The target is a bacterial GIY-YIG domain-containing protein.

Target sequence: MAAKSKPAGKKDKSAPWMLYLLRCTDLSLYTGITNNLARRFQMHQNGKASRYTRTRRPVELCYSEICGSRAQALVRECAVKAYSREKKEKLILAPQHRPASPATARTPSF

Starting nanobody, numbered sequentially: QVQLQESGGGLVQAGGSLRLSCAASGSVSTFIMMGWYRQAPGKQREFVAISLRTGISYAGSVKGRFTISRDNAKNTVYLQMNSLEPEDTAVYYCNVLPRTIGYWGQGTQVTVSA

Structure prediction before any mutation:
Amino acid sequence: MAAKSKPAGKKDKSAPWMLYLLRCTDLSLYTGITNNLARRFQMHQNGKASRYTRTRRPVELCYSEICGSRAQALVRECAVKAYSREKKEKLILAPQHRPASPATARTPSF
Amino acid sequence: QVQLQESGGGLVQAGGSLRLSCAASGSVSTFIMMGWYRQAPGKQREFVAISLRTGISYAGSVKGRFTISRDNAKNTVYLQMNSLEPEDTAVYYCNVLPRTIGYWGQGTQVTVSA
């Protein structure tokens, strides 16, 4: 599973930073950011990511969005952590982003 | 509980195209993330493309040449690779995240000859 790091001198430059929401076993929502979603999610499931989620496993990945830079993700994390529970739930249920099509626009759904 | 089947790799000349497919089967639900990574011999695995419900991102080296897309009815993610260069030679891996645990494909070889 785990891949080797990037070449010497630089790390994690190729992947964008993302915001994500986890639903914990007590039904609470955890907000986080990462530039490696698969690895970070696995760390949460293994109890190695935060004290909050460690005691509330198993967790479910309910939402993610691309933020771009780490700075952009930190700003977004702060904003989303301040959302009410209802507003976070609306993020989870919001319609999918629609990919562009040059000839015909068809939107697959989740 | 999710099985991934990758296909579409092979040998092509520079300037050519390939379309990779990664089909998910088993106990599948909505995928929050679907993506492609690659690893050349002796190099580290690197990000290629990622598709979230809310957007798509590409590595700078492939932007404009590669397109990620999905077919939710078939639980399949694709990577259309155009204008291939020898530097694109690698094993390509799909990675998908449903709600519970992430899955990786076994990898498919892409070789681009000069």

All structures and binding effects described here are computed predictions, not laboratory measurements.

## Variant 1

The template (the best design so far, initially the starting nanobody) receives serine in place of Arg53 and tyrosine in place of Leu97. In CDR2, Arg53 contacts target Tyr63 and Gln96 and hydrogen-bonds to the target backbone; in CDR3, Leu97 meets target Leu37, Ala38 and Leu61. Affinity is estimated to be far lower than the template's, and both mutations are dropped. No reliable complex emerges, so lost hydrogen bonds and crowding by tyrosine are only possible explanations.

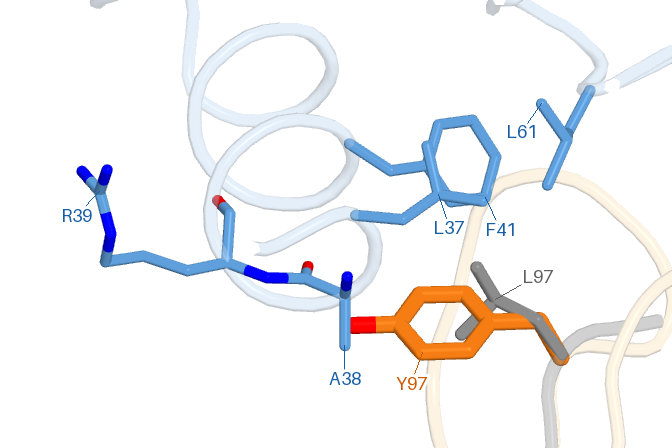
Tyrosine (orange) in place of Leu97 (gray), overlaid on the earlier pose near target Leu37, Ala38 and Leu61 (blue). Dashes in these pictures mark polar contacts in a single prediction; the text goes by what most predictions agree on, which may be fewer bonds.

## Variant 2

This variant has glutamate in place of Met34, a CDR1 residue without persistent target contact, and leucine in place of Asn95, which grazes target Ala38. It is predicted to bind tighter and becomes the template. The binder shifts and Leu95 settles against target Ala38, while Glu34 makes no lasting contact. The nonpolar pairing may help, but neither mutation is tested alone.

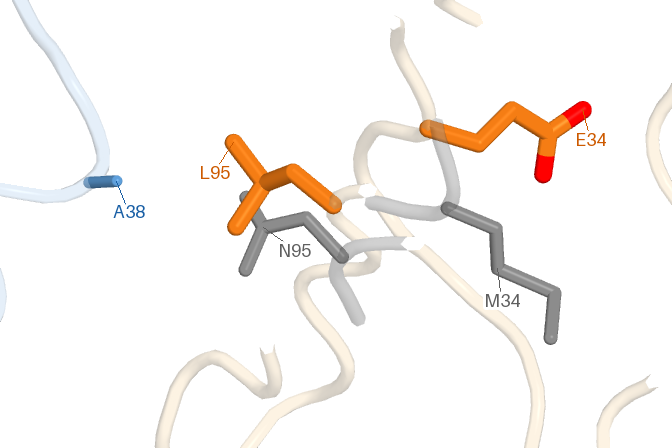
Leucine in place of Asn95 and glutamate in place of Met34, with target Ala38.

## Variant 3

Given isoleucine in place of Ser57, which rests on target Pro16, the binder is predicted to bind worse, so serine stays. Ile57 additionally reaches target Ile66, but the pose moves and binder Ile50 loses target Met18. The branched side chain may disturb neighbouring packing.

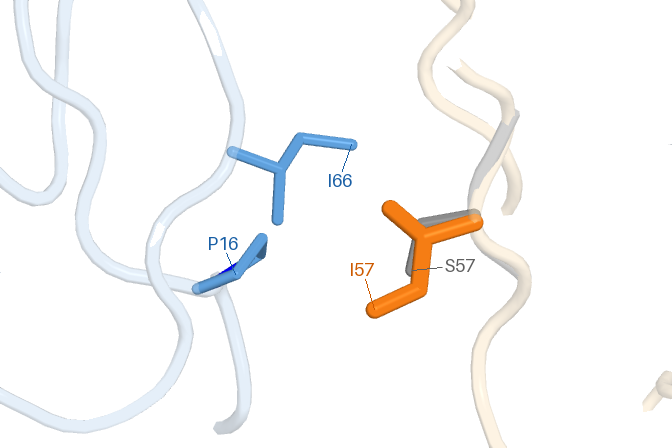
Isoleucine in place of Ser57 near target Pro16 and Ile66, with the old binder overlaid on the new pose.

## Variant 4

CDR2 receives valine in place of Thr54, which lies against target Glu65. The modelled grip is tighter than before, and the mutation is kept. Val54 contacts target Tyr63 and Glu65 and forms backbone hydrogen bonds with target Ser64 and Ile66. Valine preserves threonine's shape without its hydroxyl, which plausibly favors close, strand-like pairing.

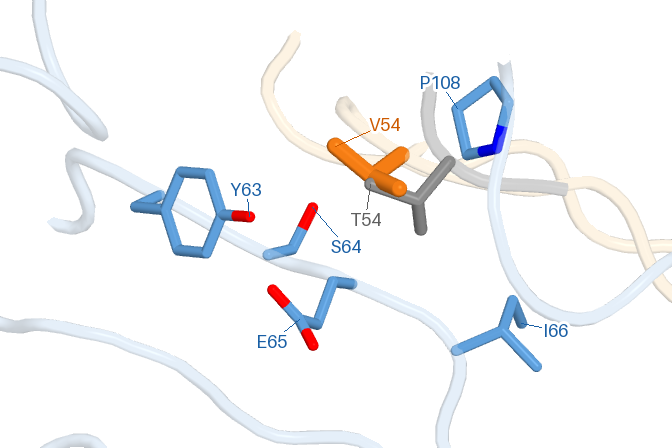
Valine in place of Thr54, with target Tyr63 through Ile66.

## Variant 5

The mutations are valine in place of Arg53 and alanine in place of Ile101. Arg53 contacts target Tyr63 and Gln96 and bonds to the backbone of target Cys62, Ser64, Ile92 and Ala94; Ile101 skims target Phe41. The predicted effect on binding is positive, and both enter the template. Val53 retains the packing and the Ser64 bonds, while Ala101 remains peripheral. Arginine's other bonds thus appear dispensable, although the credit cannot be divided.

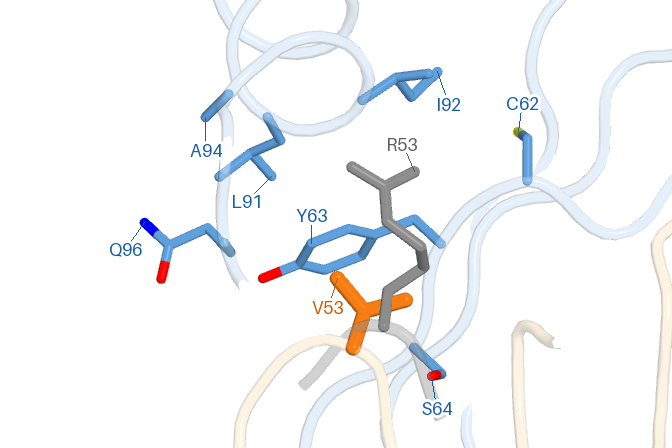
Valine in place of Arg53, with target Tyr63, Ser64 and Gln96.

## Variant 6

This variant carries aspartate in place of Ser51, which hydrogen-bonds to target Arg98, and lysine in place of Ser57, beside target Pro16. Its estimated affinity is far below the template's, and it is discarded. No dependable binding mode is found. Either charge could be costly to bury, despite aspartate's potential to pair with arginine.

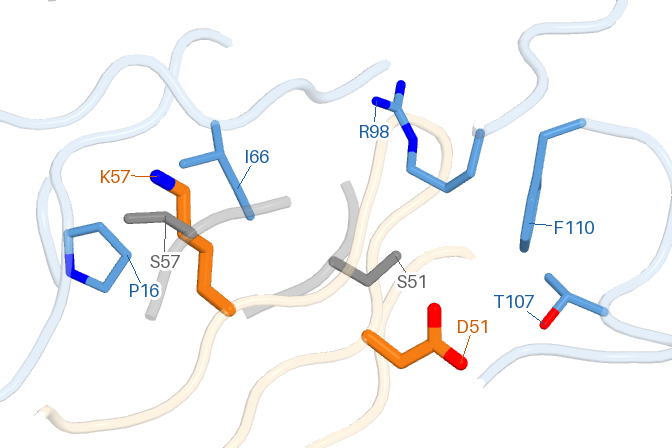
Lysine in place of Ser57 and aspartate in place of Ser51, with target Pro16 and Arg98.

## Variant 7

Tyrosine is introduced in place of both Leu52 and Val53. Leu52 sits against target Met18, Ser64, Glu65 and Ile66, and Val53 against target Tyr63 and Gln96. The variant is predicted to bind much more weakly than the template, which stands. Its placement is uncertain, but two large rings may not fit this closely paired segment.

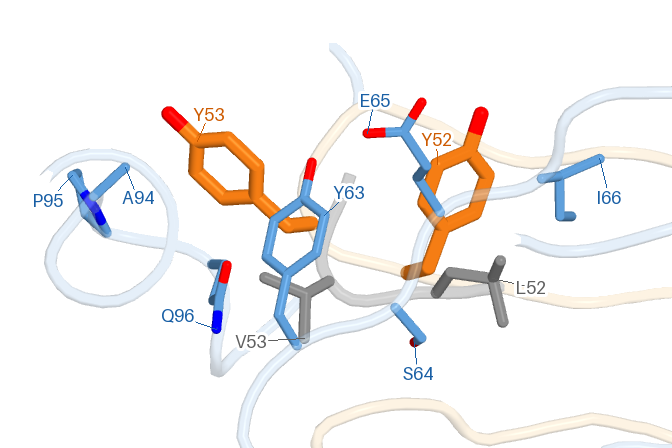
Tyrosines in place of Leu52 and Val53, with target Tyr63 through Ile66 and Gln96.

## Variant 8

CDR2 takes methionine in place of Ile50, which brushes target Ala15, Pro16 and Ile66, and glycine in place of Ser51, the partner of target Arg98. The binder is expected to bind about as well as before, and neither mutation is kept. Met50 fits against target Pro16, Met18 and Ile66, while Gly51 loses the arginine. These changes may cancel, or each may matter little.

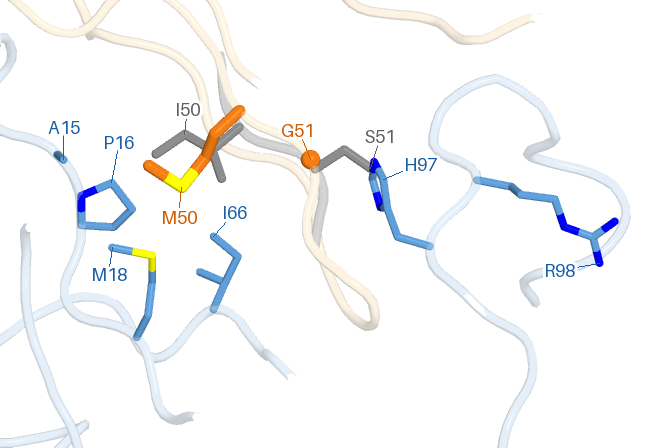
Methionine in place of Ile50 and glycine in place of Ser51, with target Pro16, Met18 and Arg98.

## Variant 9

Tyrosine in place of the loosely engaged Ile50 accompanies valine in place of Leu97, which contacts target Leu37, Ala38 and Leu61. The computed grip is looser, and the template is unchanged. Tyr50 covers target Ala15, Pro16 and Met18; Val97 meets target Phe41 and Leu61 but loses Leu37 and Ala38. Valine's shorter reach may be responsible, though tyrosine's bulk cannot be excluded.

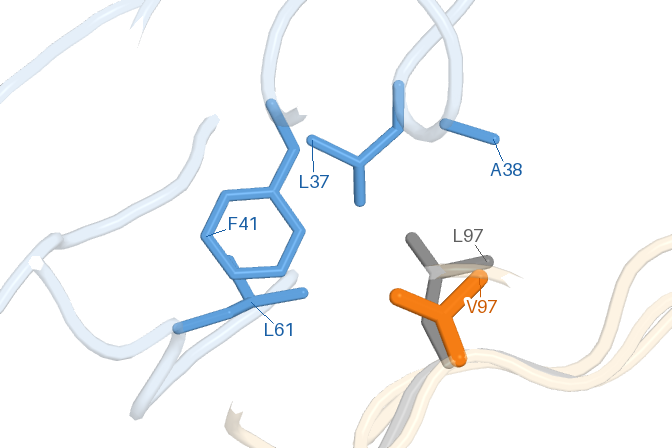
Valine in place of Leu97, with target Leu37, Ala38, Phe41 and Leu61.

## Variant 10

The binder receives phenylalanine in place of Leu52, which contacts target Met18 and Ser64 through Ile66, and isoleucine in place of Thr100, whose backbone bonds to target Gln45. The predicted effect is strongly negative, and both are dropped. These contacts persist in a shifted pose, and Phe52 adds target Pro16, so the contacts do not explain the loss.

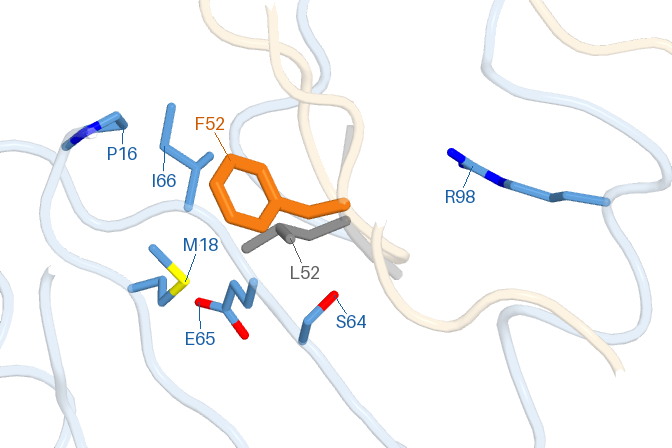
Phenylalanine in place of Leu52, with target Pro16, Met18 and Ile66.

## Variant 11

CDR3 takes asparagine in place of Leu95 and isoleucine in place of Leu97; both leucines touch target Ala38. Estimated affinity is close to that of the template, which is retained. Asn95 only grazes the alanine, whereas Ile97 keeps leucine's partners and adds target Phe41. That addition may offset lighter packing at position 95, or both changes may be minor.

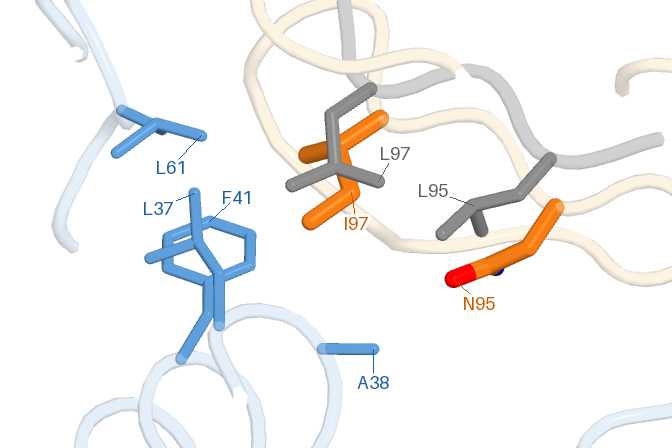
Isoleucine in place of Leu97 and asparagine in place of Leu95, with target Ala38 and Phe41.

## Variant 12

This variant has tryptophan in place of Glu34, which lacks a regular target partner, and histidine in place of Val54, which pairs with the backbone of target Ser64 and Ile66. It is predicted to bind far more weakly and is set aside. His54 gains a hydrogen bond to target Gln96 but loses the backbone pairing, and binder Ile32 and Val53 leave target Tyr63. This disruption is a plausible cause, although Trp34 could act indirectly.

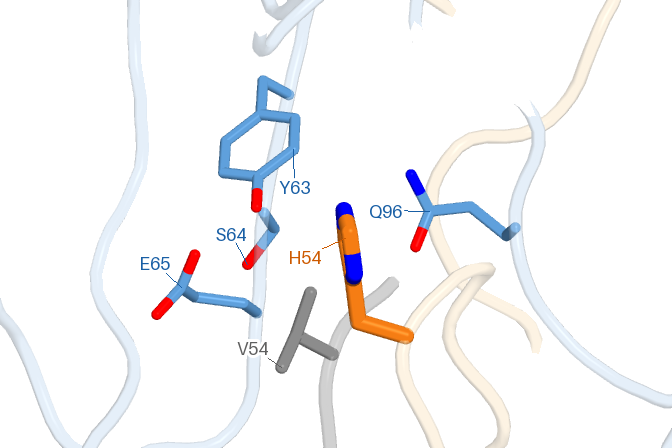
Histidine in place of Val54, with target Tyr63, Ser64 and Gln96.

## Variant 13

With glutamine in place of Ala101, which lightly touches target Phe41, the binder is expected to bind no differently, and alanine stays. Gln101 is equally marginal, suggesting a tolerant position at the interface edge.

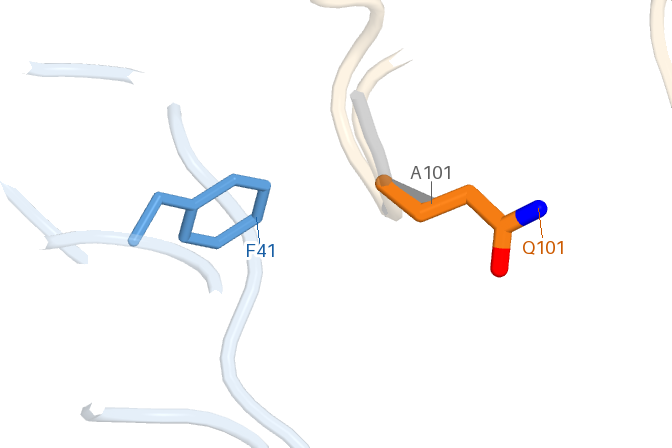
Glutamine in place of Ala101, with target Phe41.

## Variant 14

The mutation is isoleucine in place of Ser51, which hydrogen-bonds to target Arg98. The modelled grip is neither tighter nor looser, and serine is retained. Ile51 has no persistent target contact, so that bond probably contributes little.

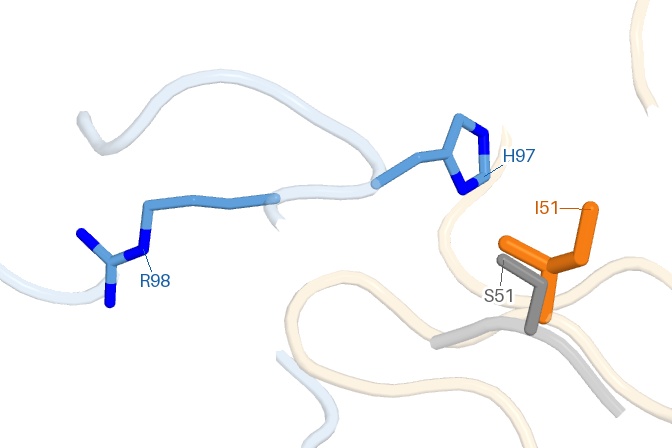
Isoleucine in place of Ser51, with target His97 and Arg98.

## Variant 15

Valine in place of Ile50 is combined with serine in place of Pro98. Ile50 skims target Ala15, Pro16 and Ile66, and Pro98 skims target Phe41 and Leu61. The predicted effect is neutral, and neither is adopted. Val50 rests on target Pro16 and Ser98 keeps proline's faint contacts, consistent with minor roles for both.

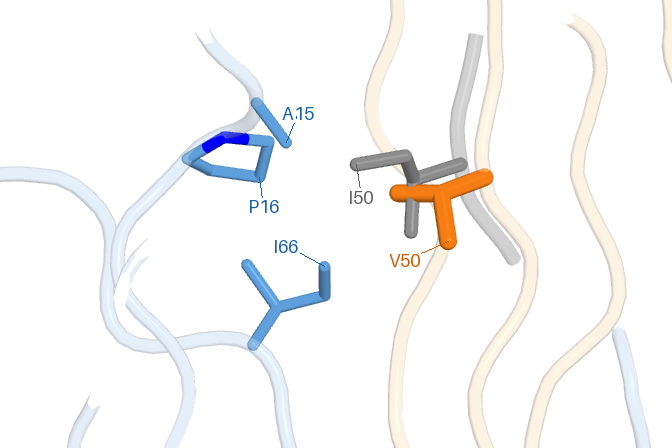
Valine in place of Ile50, with target Ala15, Pro16 and Ile66.

## Variant 16

CDR1 receives histidine in place of Glu34, which makes no sustained target contact. Affinity is estimated to be near the template's, and glutamate stays. His34 also finds no partner, suggesting that a negative charge is unnecessary here.

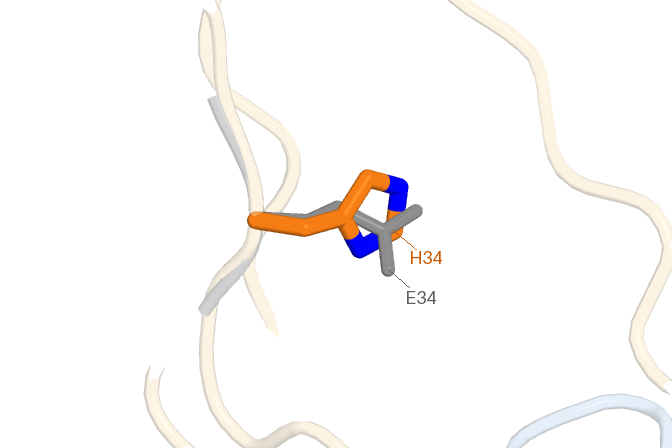
Histidine in place of Glu34, with the old binder overlaid on the new pose and no target residue close enough to draw.

## Variant 17

The mutation is aspartate in place of Leu52, which lies against target Met18 and Ser64 through Ile66. The variant is predicted to bind far more weakly than the template and is discarded. It cannot be placed reliably, probably because a short, charged side chain suits the nonpolar methionine and isoleucine poorly.

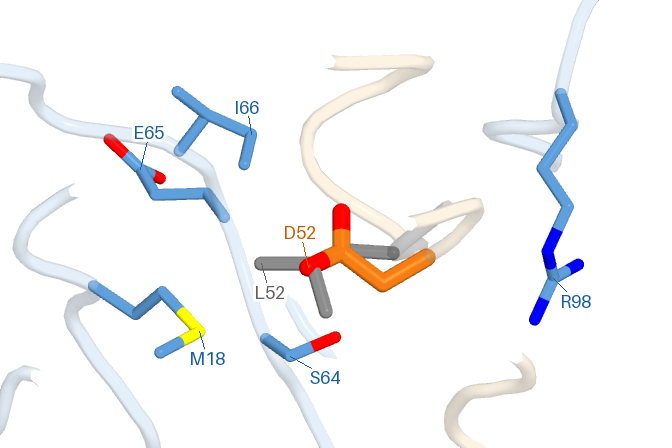
Aspartate in place of Leu52, overlaid on the earlier pose near target Met18 and Ile66.

## Final design

The best design is variant 5, which differs from the start by Glu34, Val53, Val54, Leu95 and Ala101. It has a confidently modelled interface and is predicted to bind far better than the starting nanobody.

Final sequence: QVQLQESGGGLVQAGGSLRLSCAASGSVSTFIMEGWYRQAPGKQREFVAISLVVGISYAGSVKGRFTISRDNAKNTVYLQMNSLEPEDTAVYYCLVLPRTAGYWGQGTQVTVSA

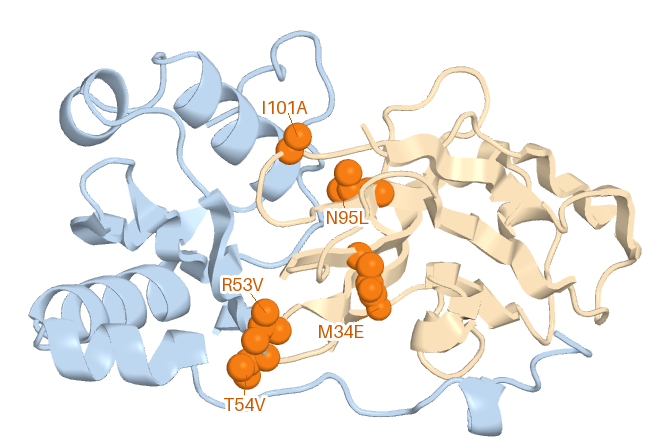
The final complex, with the target pale blue, the binder pale orange and mutated side chains as orange spheres.

## What the predictions favor

The predictions favor a binder that follows target Leu61 through Ile66 closely. Binder Val53, Val54 and Arg99 pair with this backbone, Ile32 packs alongside, and Arg99 also forms a salt bridge with target Glu60. The preferred CDR2 side chains are aliphatic and modest in size: leucine at 52 and valines at 53 and 54. In CDR3, leucine at 97, or possibly isoleucine, spans target Leu37, Ala38 and Leu61. Binder Leu95 adjoins this patch, though its own contribution is unresolved.

Binder positions 34, 50, 51, 98 and 101 accept some substitutions with little predicted change. The predictions disfavor aspartate at 52 and isoleucine in place of the small Ser57. Every variant with an aromatic ring at 50, 52, 53, 54 or 97, or with charges at 51 and 57, also fares worse, although these all involve paired mutations. Extra contacts from a larger side chain do not by themselves improve predicted binding.